Designing a minibinder against aminoglycoside 6'-N-acetyltransferase I

The target is aminoglycoside 6'-N-acetyltransferase I from Bacilli, an antibiotic-modifying enzyme. Its site includes an aromatic patch (Y21, F25, W30), a strand (L83 to M88), and a loop and helix running from L119 to K133. Every structure and binding effect described here is computed, not measured.

Target sequence: MEKITCTTWNNHYLDEAIQLYLDVFTKDPWNDDITYDDITSYFERLLHMNTFEGYIALSESGALLAVSVGFIRPWYKGIEYHLDSFYMASDYQGKGVGTVFLNAIKKALCQKNIPSIVLDTDMGYPAEYFYRKNGFEQSENGVTLYGSTKNPS

Starting binder, 88 residues: MRRYRYNWEENSDEFALKLFEELIEALEESDGSEEYLEEAFELFEAYQTADDEEKRKIVSELIDLIIKVEKAGVAEVDLDIDPPFPPN

Modelled complex:
Amino acid sequence: MEKITCTTWNNHYLDEAIQLYLDVFTKDPWNDDITYDDITSYFERLLHMNTFEGYIALSESGALLAVSVGFIRPWYKGIEYHLDSFYMASDYQGKGVGTVFLNAIKKALCQKNIPSIVLDTDMGYPAEYFYRKNGFEQSENGVTLYGSTKNPS
Amino acid sequence: MRRYRYNWEENSDEFALKLFEELIEALEESDGSEEYLEEAFELFEAYQTADDEEKRKIVSELIDLIIKVEKAGVAEVDLDIDPPFPPN
Repeated sequence: MEKITCTTWNNHYLDEAIQLYLDVFTKDPWNDDITYDDITSYFERLLHMNTFEGYIALSESGALLAVSVGFIRPWYKGIEYHLDSFYMASDYQGKGVGTVFLNAIKKALCQKNIPSIVLDTDMGYPAEYFYRKNGFEQSENGVTLYGSTKNPS
Repeated sequence: MRRYRYNWEENSDEFALKLFEELIEALEESDGSEEYLEEAFELFEAYQTADDEEKRKIVSELIDLIIKVEKAGVAEVDLDIDPPFPPN
């Protein structure tokens, strides 16, 4: 397995991260109907958050392989990294590469005294298996609730 | 935020069937696995006639079973799942 370098997000990689996102998610199995401008807007909204937090993985040659972006949640009983996106180059298939990157992120967060990661993912898809194998658990007593802001009465 | 906005077919029966295969093979090779193997077969039977929404629930239950089996020290499943994962 090629040695990868994991480090904190740097805005130098912004355009490369957007392009990697497109390269990945416009293809099977996602086939998202998204443009460069859509993803630029997404990243800019994240980057404008006061508590933005991101990580990257680089190949030995310095190419961007993987990205994690999100933000630190401010709650006084649970300062947490909210992991909003986690993706990597399709052709860098290696056993445990996603786990290596995730473990590097956990180490960096621990050093910053951020003791946990929170995320949402769809049940029954490959991402759930990946996170569960990496020590994530479903919340025991929480629910996610949705409400429309349209036409309040 | 929901991910995998596409139908179940794009995340494929292939993933689910591979998880079933790996778990069942691992349990068949292990002592003390009889109860877990019965649970795995019950989930697999339910999967065969499930619609897409129910398939998602069954696979999540299968993942729970895999984690339980591993915590009990009965067997281990090591399916190499590749990122990427879309935004949460």

Each variant is compared with the incumbent, the best design so far, initially the starting binder. Changed residues always belong to the binder, and the partners they touch to the target.

1. Problem: E10 has no lasting target contact, while I63, in helix 3, rests against E128, Y129 and R132. In which direction do E10D and I63S push predicted binding? Solution: Downward. D10 also finds no partner, and S63 keeps only Y129. Serine is probably too small and polar to cover this face of the target's helix, though its effect is not isolated.

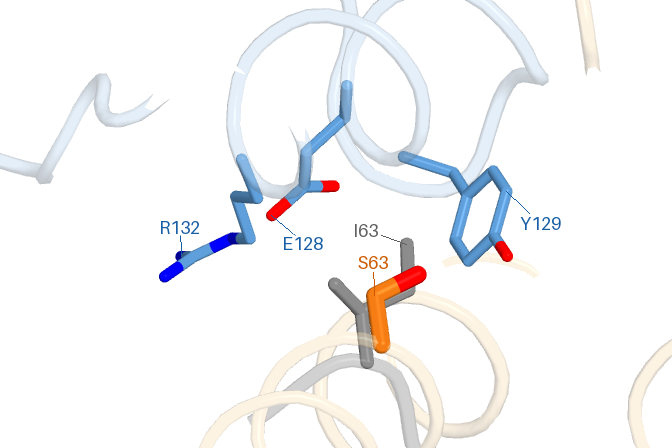
I63S beside target E128, Y129 and R132, with the old side chain gray, the new one orange and target residues blue. These views use one predicted model apiece and draw its polar contacts as dashes; the text follows the consensus of the predictions, so the two can differ.

2. Problem: I67 leans on R132; N88 hydrogen-bonds to the backbone of target L83, D84 and D120. Do I67Y and N88K weaken the modelled interaction? Solution: Yes, they weaken it. Y67 adds a hydrogen bond to E137, but K88 merely touches D120. Losing asparagine's backbone bonds plausibly outweighs the gain.

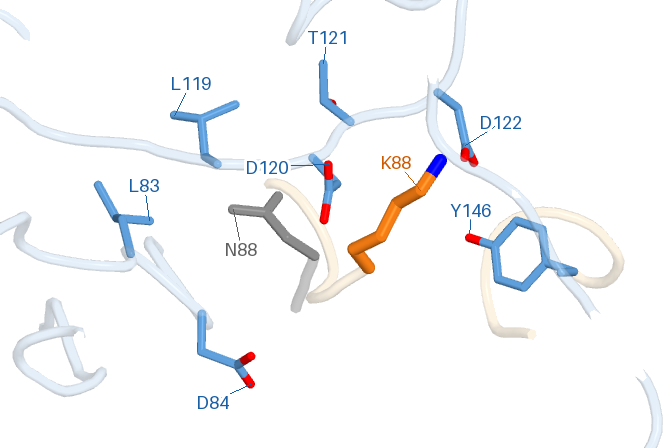
N88K near target L83, D84 and D120.

3. Problem: V59 touches G124, and I81 lies against P126 and Y129. Are V59T and I81W likely to strengthen binding? Solution: No, they are probably neutral. Both keep the same partners. Threonine matches valine's shape, and tryptophan's extra bulk reaches nothing new.

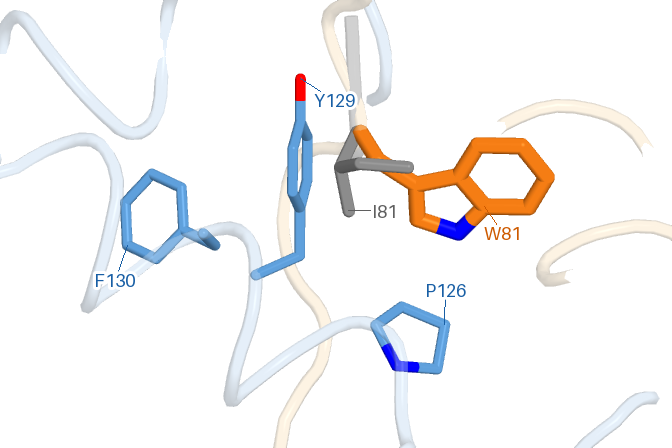
I81W with target P126, Y129 and F130.

4. Problem: I63 covers E128, Y129 and R132, and I81 meets P126 and Y129. P84 nestles among V24, F25, W30 and Y87, while F85 pairs backbones with target F86 amid aromatic rings. In which direction do I63R, I81P, P84G and F85V push predicted binding? Solution: Steeply downward. No reliable bound arrangement emerges, so new contacts cannot be read. Glycine and valine remove packing surface and arginine brings positive charge near R132, but any of the changes could contribute.

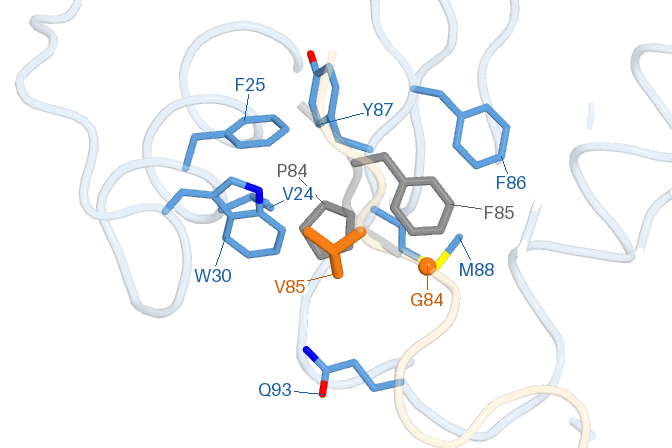
F85V and P84G near target F25, W30, F86 and Y87.

5. Problem: E70 forms a salt bridge with K133, and P83 sits against M88 and G98. Do E70W and P83L weaken the modelled interaction? Solution: Yes. W70 only grazes K133, and L83 of the binder shifts to W30 and P126. The lost charge pair or the displaced loop could be responsible.

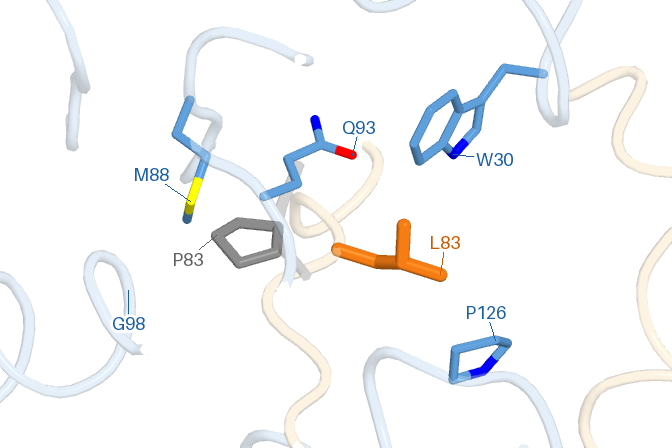
P83L among target W30, M88, G98 and P126.

6. Problem: Y6 brushes P29 and Y125; P84 contacts V24, F25, W30 and Y87. Are Y6Q and P84N likely to strengthen binding? Solution: Yes, likely, and this variant becomes the incumbent. N84 keeps proline's partners and adds a hydrogen bond to the backbone of M88. Q6 makes no stable contact, but binder R5 gains bonds to W30 and D122. Added hydrogen bonding at either end of the chain may explain the gain.

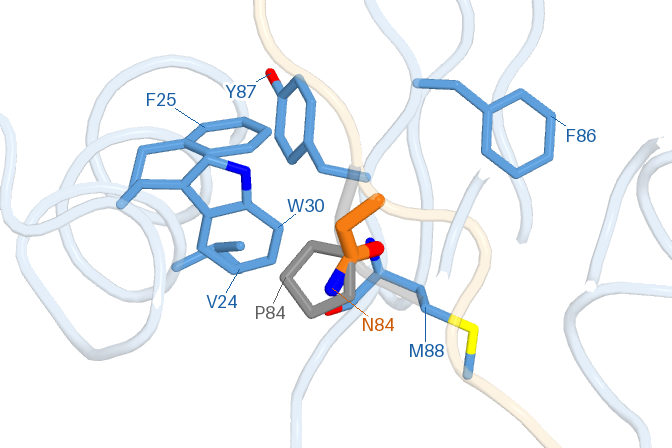
P84N with target F25, W30, Y87 and M88.

7. Problem: I81 touches P126 and Y129, and P86 lies on F25 and W30. In which direction do I81V and P86K push predicted binding? Solution: Upward, and both are carried forward. V81 additionally reaches F130. K86 lies along Y21 and F25 and forms a salt bridge with D32, which binder R5 gives up. Lysine seems suited here, offering a hydrocarbon stem to the rings and a charged tip to the acid, though V81 may share the credit.

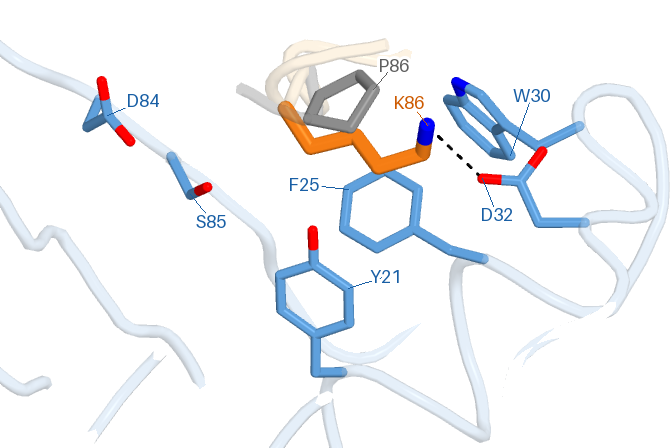
P86K near target Y21, F25, W30 and D32.

8. Problem: V59 touches G124; F85 now sits among target L83, F86, L119, T121 and Y131. Do V59T and F85H weaken the modelled interaction? Solution: No, it is essentially unaffected, and the incumbent stays. T59 still meets G124. H85 keeps most partners and hydrogen-bonds to the backbone of D120, perhaps offsetting the burial of a more polar ring.

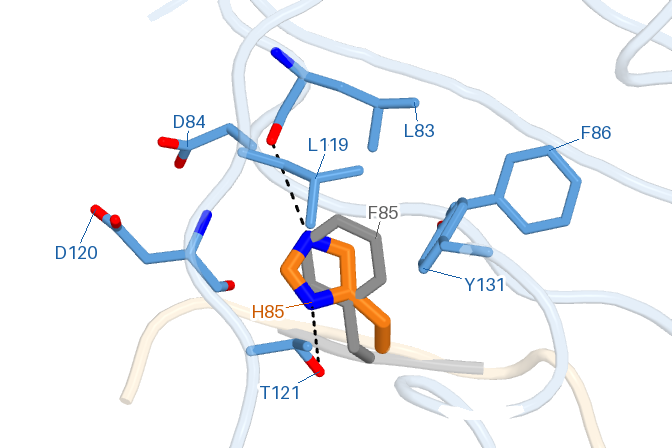
F85H among target L83, F86, D120 and Y131.

9. Problem: D82 bonds to Q93 and A127, F85 occupies its pocket, K86 pairs with D32, and P87 touches Y42 and D84. Are D82P, F85H, K86R and P87A likely to strengthen binding? Solution: No, together they are probably neutral. P82 loses the hydrogen bonds, H85 again bonds to D120, R86 preserves the salt bridge, and A87 trades packing for a backbone bond with D84. Gains and losses may cancel.

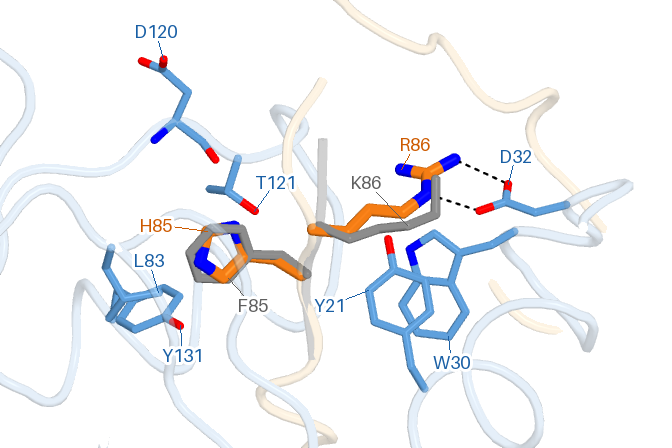
F85H and K86R near target W30, D32, D120 and Y131.

10. Problem: L19, in helix 1, rests on Y129; K86 contacts Y21, F25 and D32. In which direction do L19P and K86H push predicted binding? Solution: Sharply downward. P19 loses Y129, while H86 keeps the rings but has a hydrogen bond to D32 in place of the salt bridge. Proline may disrupt helix 1, and the missing charge may add to the cost.

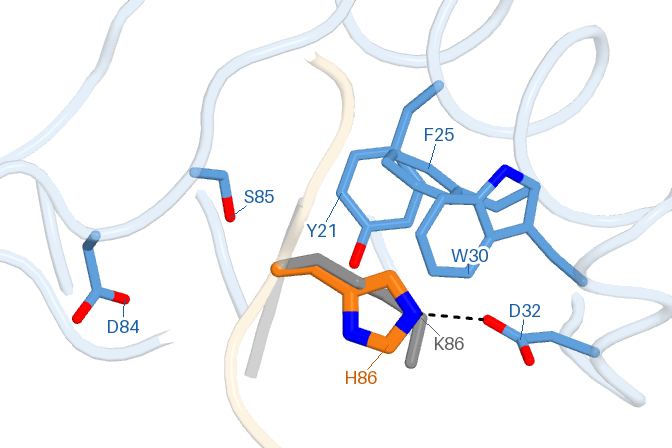
K86H beside target Y21, F25 and D32.

11. Problem: E9 skims P29, K18 has no regular partner, S60 touches M123 and bonds to E128, and D82 bonds to Q93 and A127. Do E9T, K18S, S60H and D82T weaken the modelled interaction? Solution: No, it tightens, giving a new incumbent. T9 hydrogen-bonds to D28, an acid that glutamate would tend to repel. H60 keeps serine's contacts and also packs against E128. T82 moves to P126, S18 stays uninvolved, and binder Q6 gains P29, W30 and D122. Several of these could help; none is tested alone.

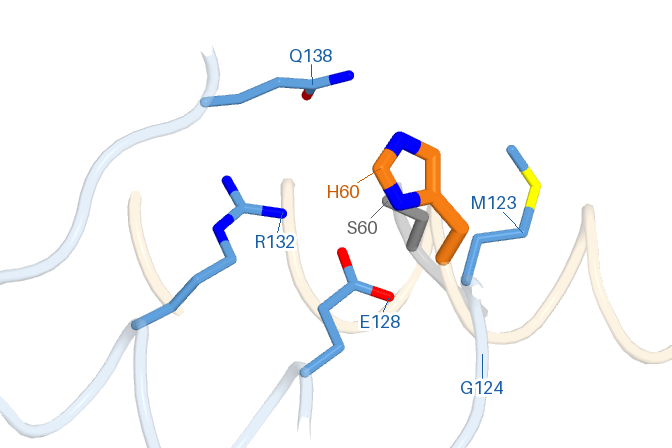
S60H with target M123 and E128.

12. Problem: V59 touches G124, and T82 touches P126. Are V59T and T82P likely to strengthen binding? Solution: No, probably neutral. T59 keeps its contact, and P82 adds Q93 to P126. Position 82 appears tolerant of small residues.

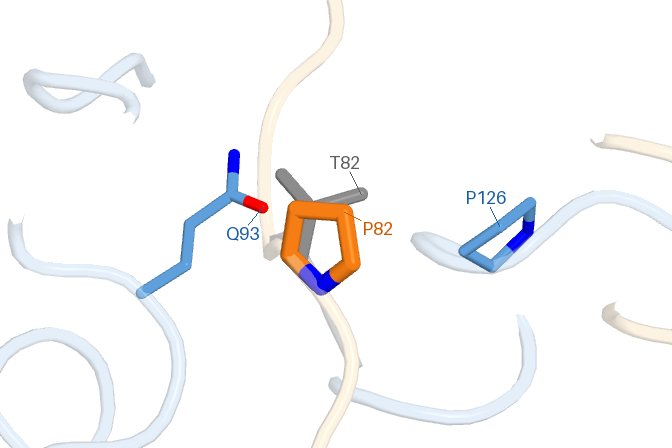
T82P near target Q93 and P126.

13. Problem: Q6 now contacts P29, W30, D122 and Y125, bonding to the last two. D64 pairs with R132, E70 pairs with K133, and K71 has no lasting partner. In which direction do Q6M, D64E, E70Q and K71E push predicted binding? Solution: Nowhere; it stays put. M6 keeps the packing without the hydrogen bonds, E64 retains its salt bridge, and neither Q70 nor E71 engages the target. The K133 bridge thus looks dispensable, so its loss may not explain the fifth variant.

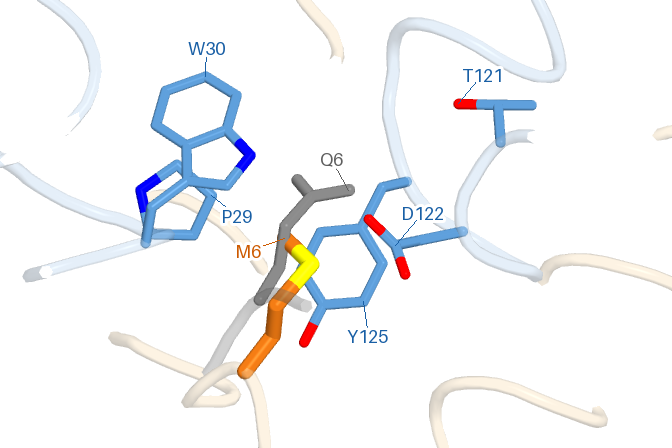
Q6M among target P29, W30, D122 and Y125.

14. Problem: E53 makes no consistent contact, and I67 leans on R132. Do E53D and I67M weaken the modelled interaction? Solution: No, it is essentially unchanged. D53 stays free, and M67 touches both R132 and K133. Either hydrophobic side chain seems adequate against their stems.

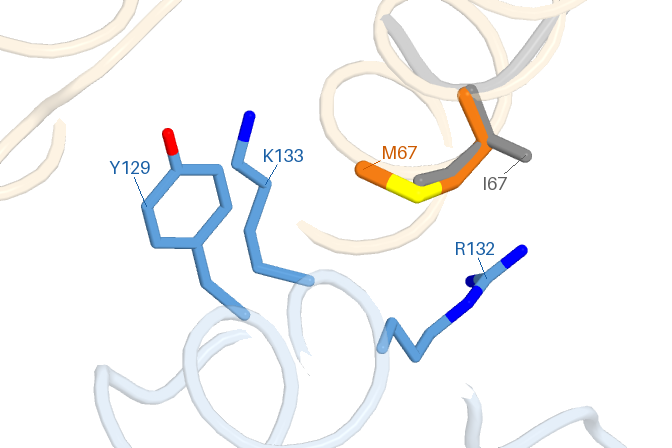
I67M beside target R132 and K133.

15. Problem: K57 hardly reaches M123; K86 lies on Y21, F25 and W30 and pairs with D32. Are K57E and K86R likely to strengthen binding? Solution: No, probably neutral. E57 remains marginal, and R86 reproduces lysine's contacts, suggesting that either long, positive side chain serves.

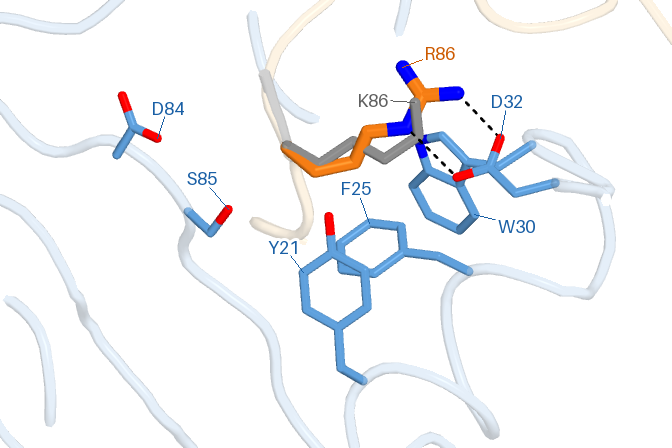
K86R with target Y21, F25, W30 and D32.

The best design is the eleventh variant, carrying Y6Q, E9T, K18S, S60H, I81V, D82T, P84N and P86K. Its modelled interface is confident, and it is predicted to bind far better than the start.

Final binder: MRRYRQNWTENSDEFALSLFEELIEALEESDGSEEYLEEAFELFEAYQTADDEEKRKIVHELIDLIIKVEKAGVAEVDLDVTPNFKPN

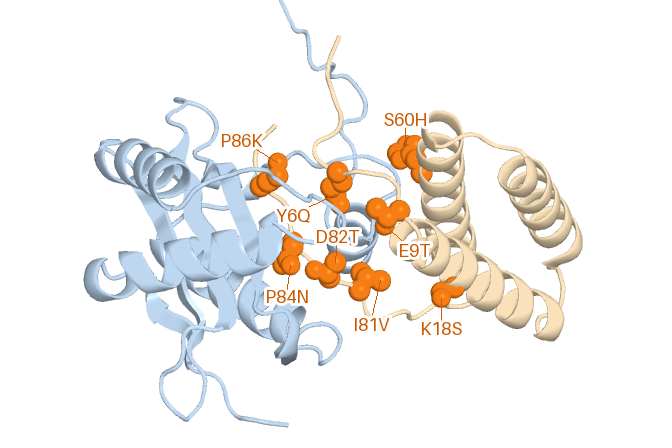
The final complex, with the target pale blue, the binder pale orange and side chains that differ from the start as orange spheres.

In the binder's tail, the predictions favor a hydrophobic residue at 81, proline at 83, asparagine at 84 to reach the backbone of target M88, a ring at 85, and lysine or arginine at 86 to span the aromatic patch and meet D32. Along the target's helix, they favor hydrophobic binder residues at 19, 63 and 67, with histidine at 60 against E128. Near the binder's N-terminus, they favor glutamine or methionine at 6 and threonine at 9, facing target D28.

Since changes always come in groups, the cautions are inferences too. The predictions argue against proline within helix 1, serine or arginine at 63, leucine at 83, stripping bulk from 84 and 85 together, and histidine at 86. They also disfavor I67Y with N88K, although binder N88 is not a steady contact in the final interface.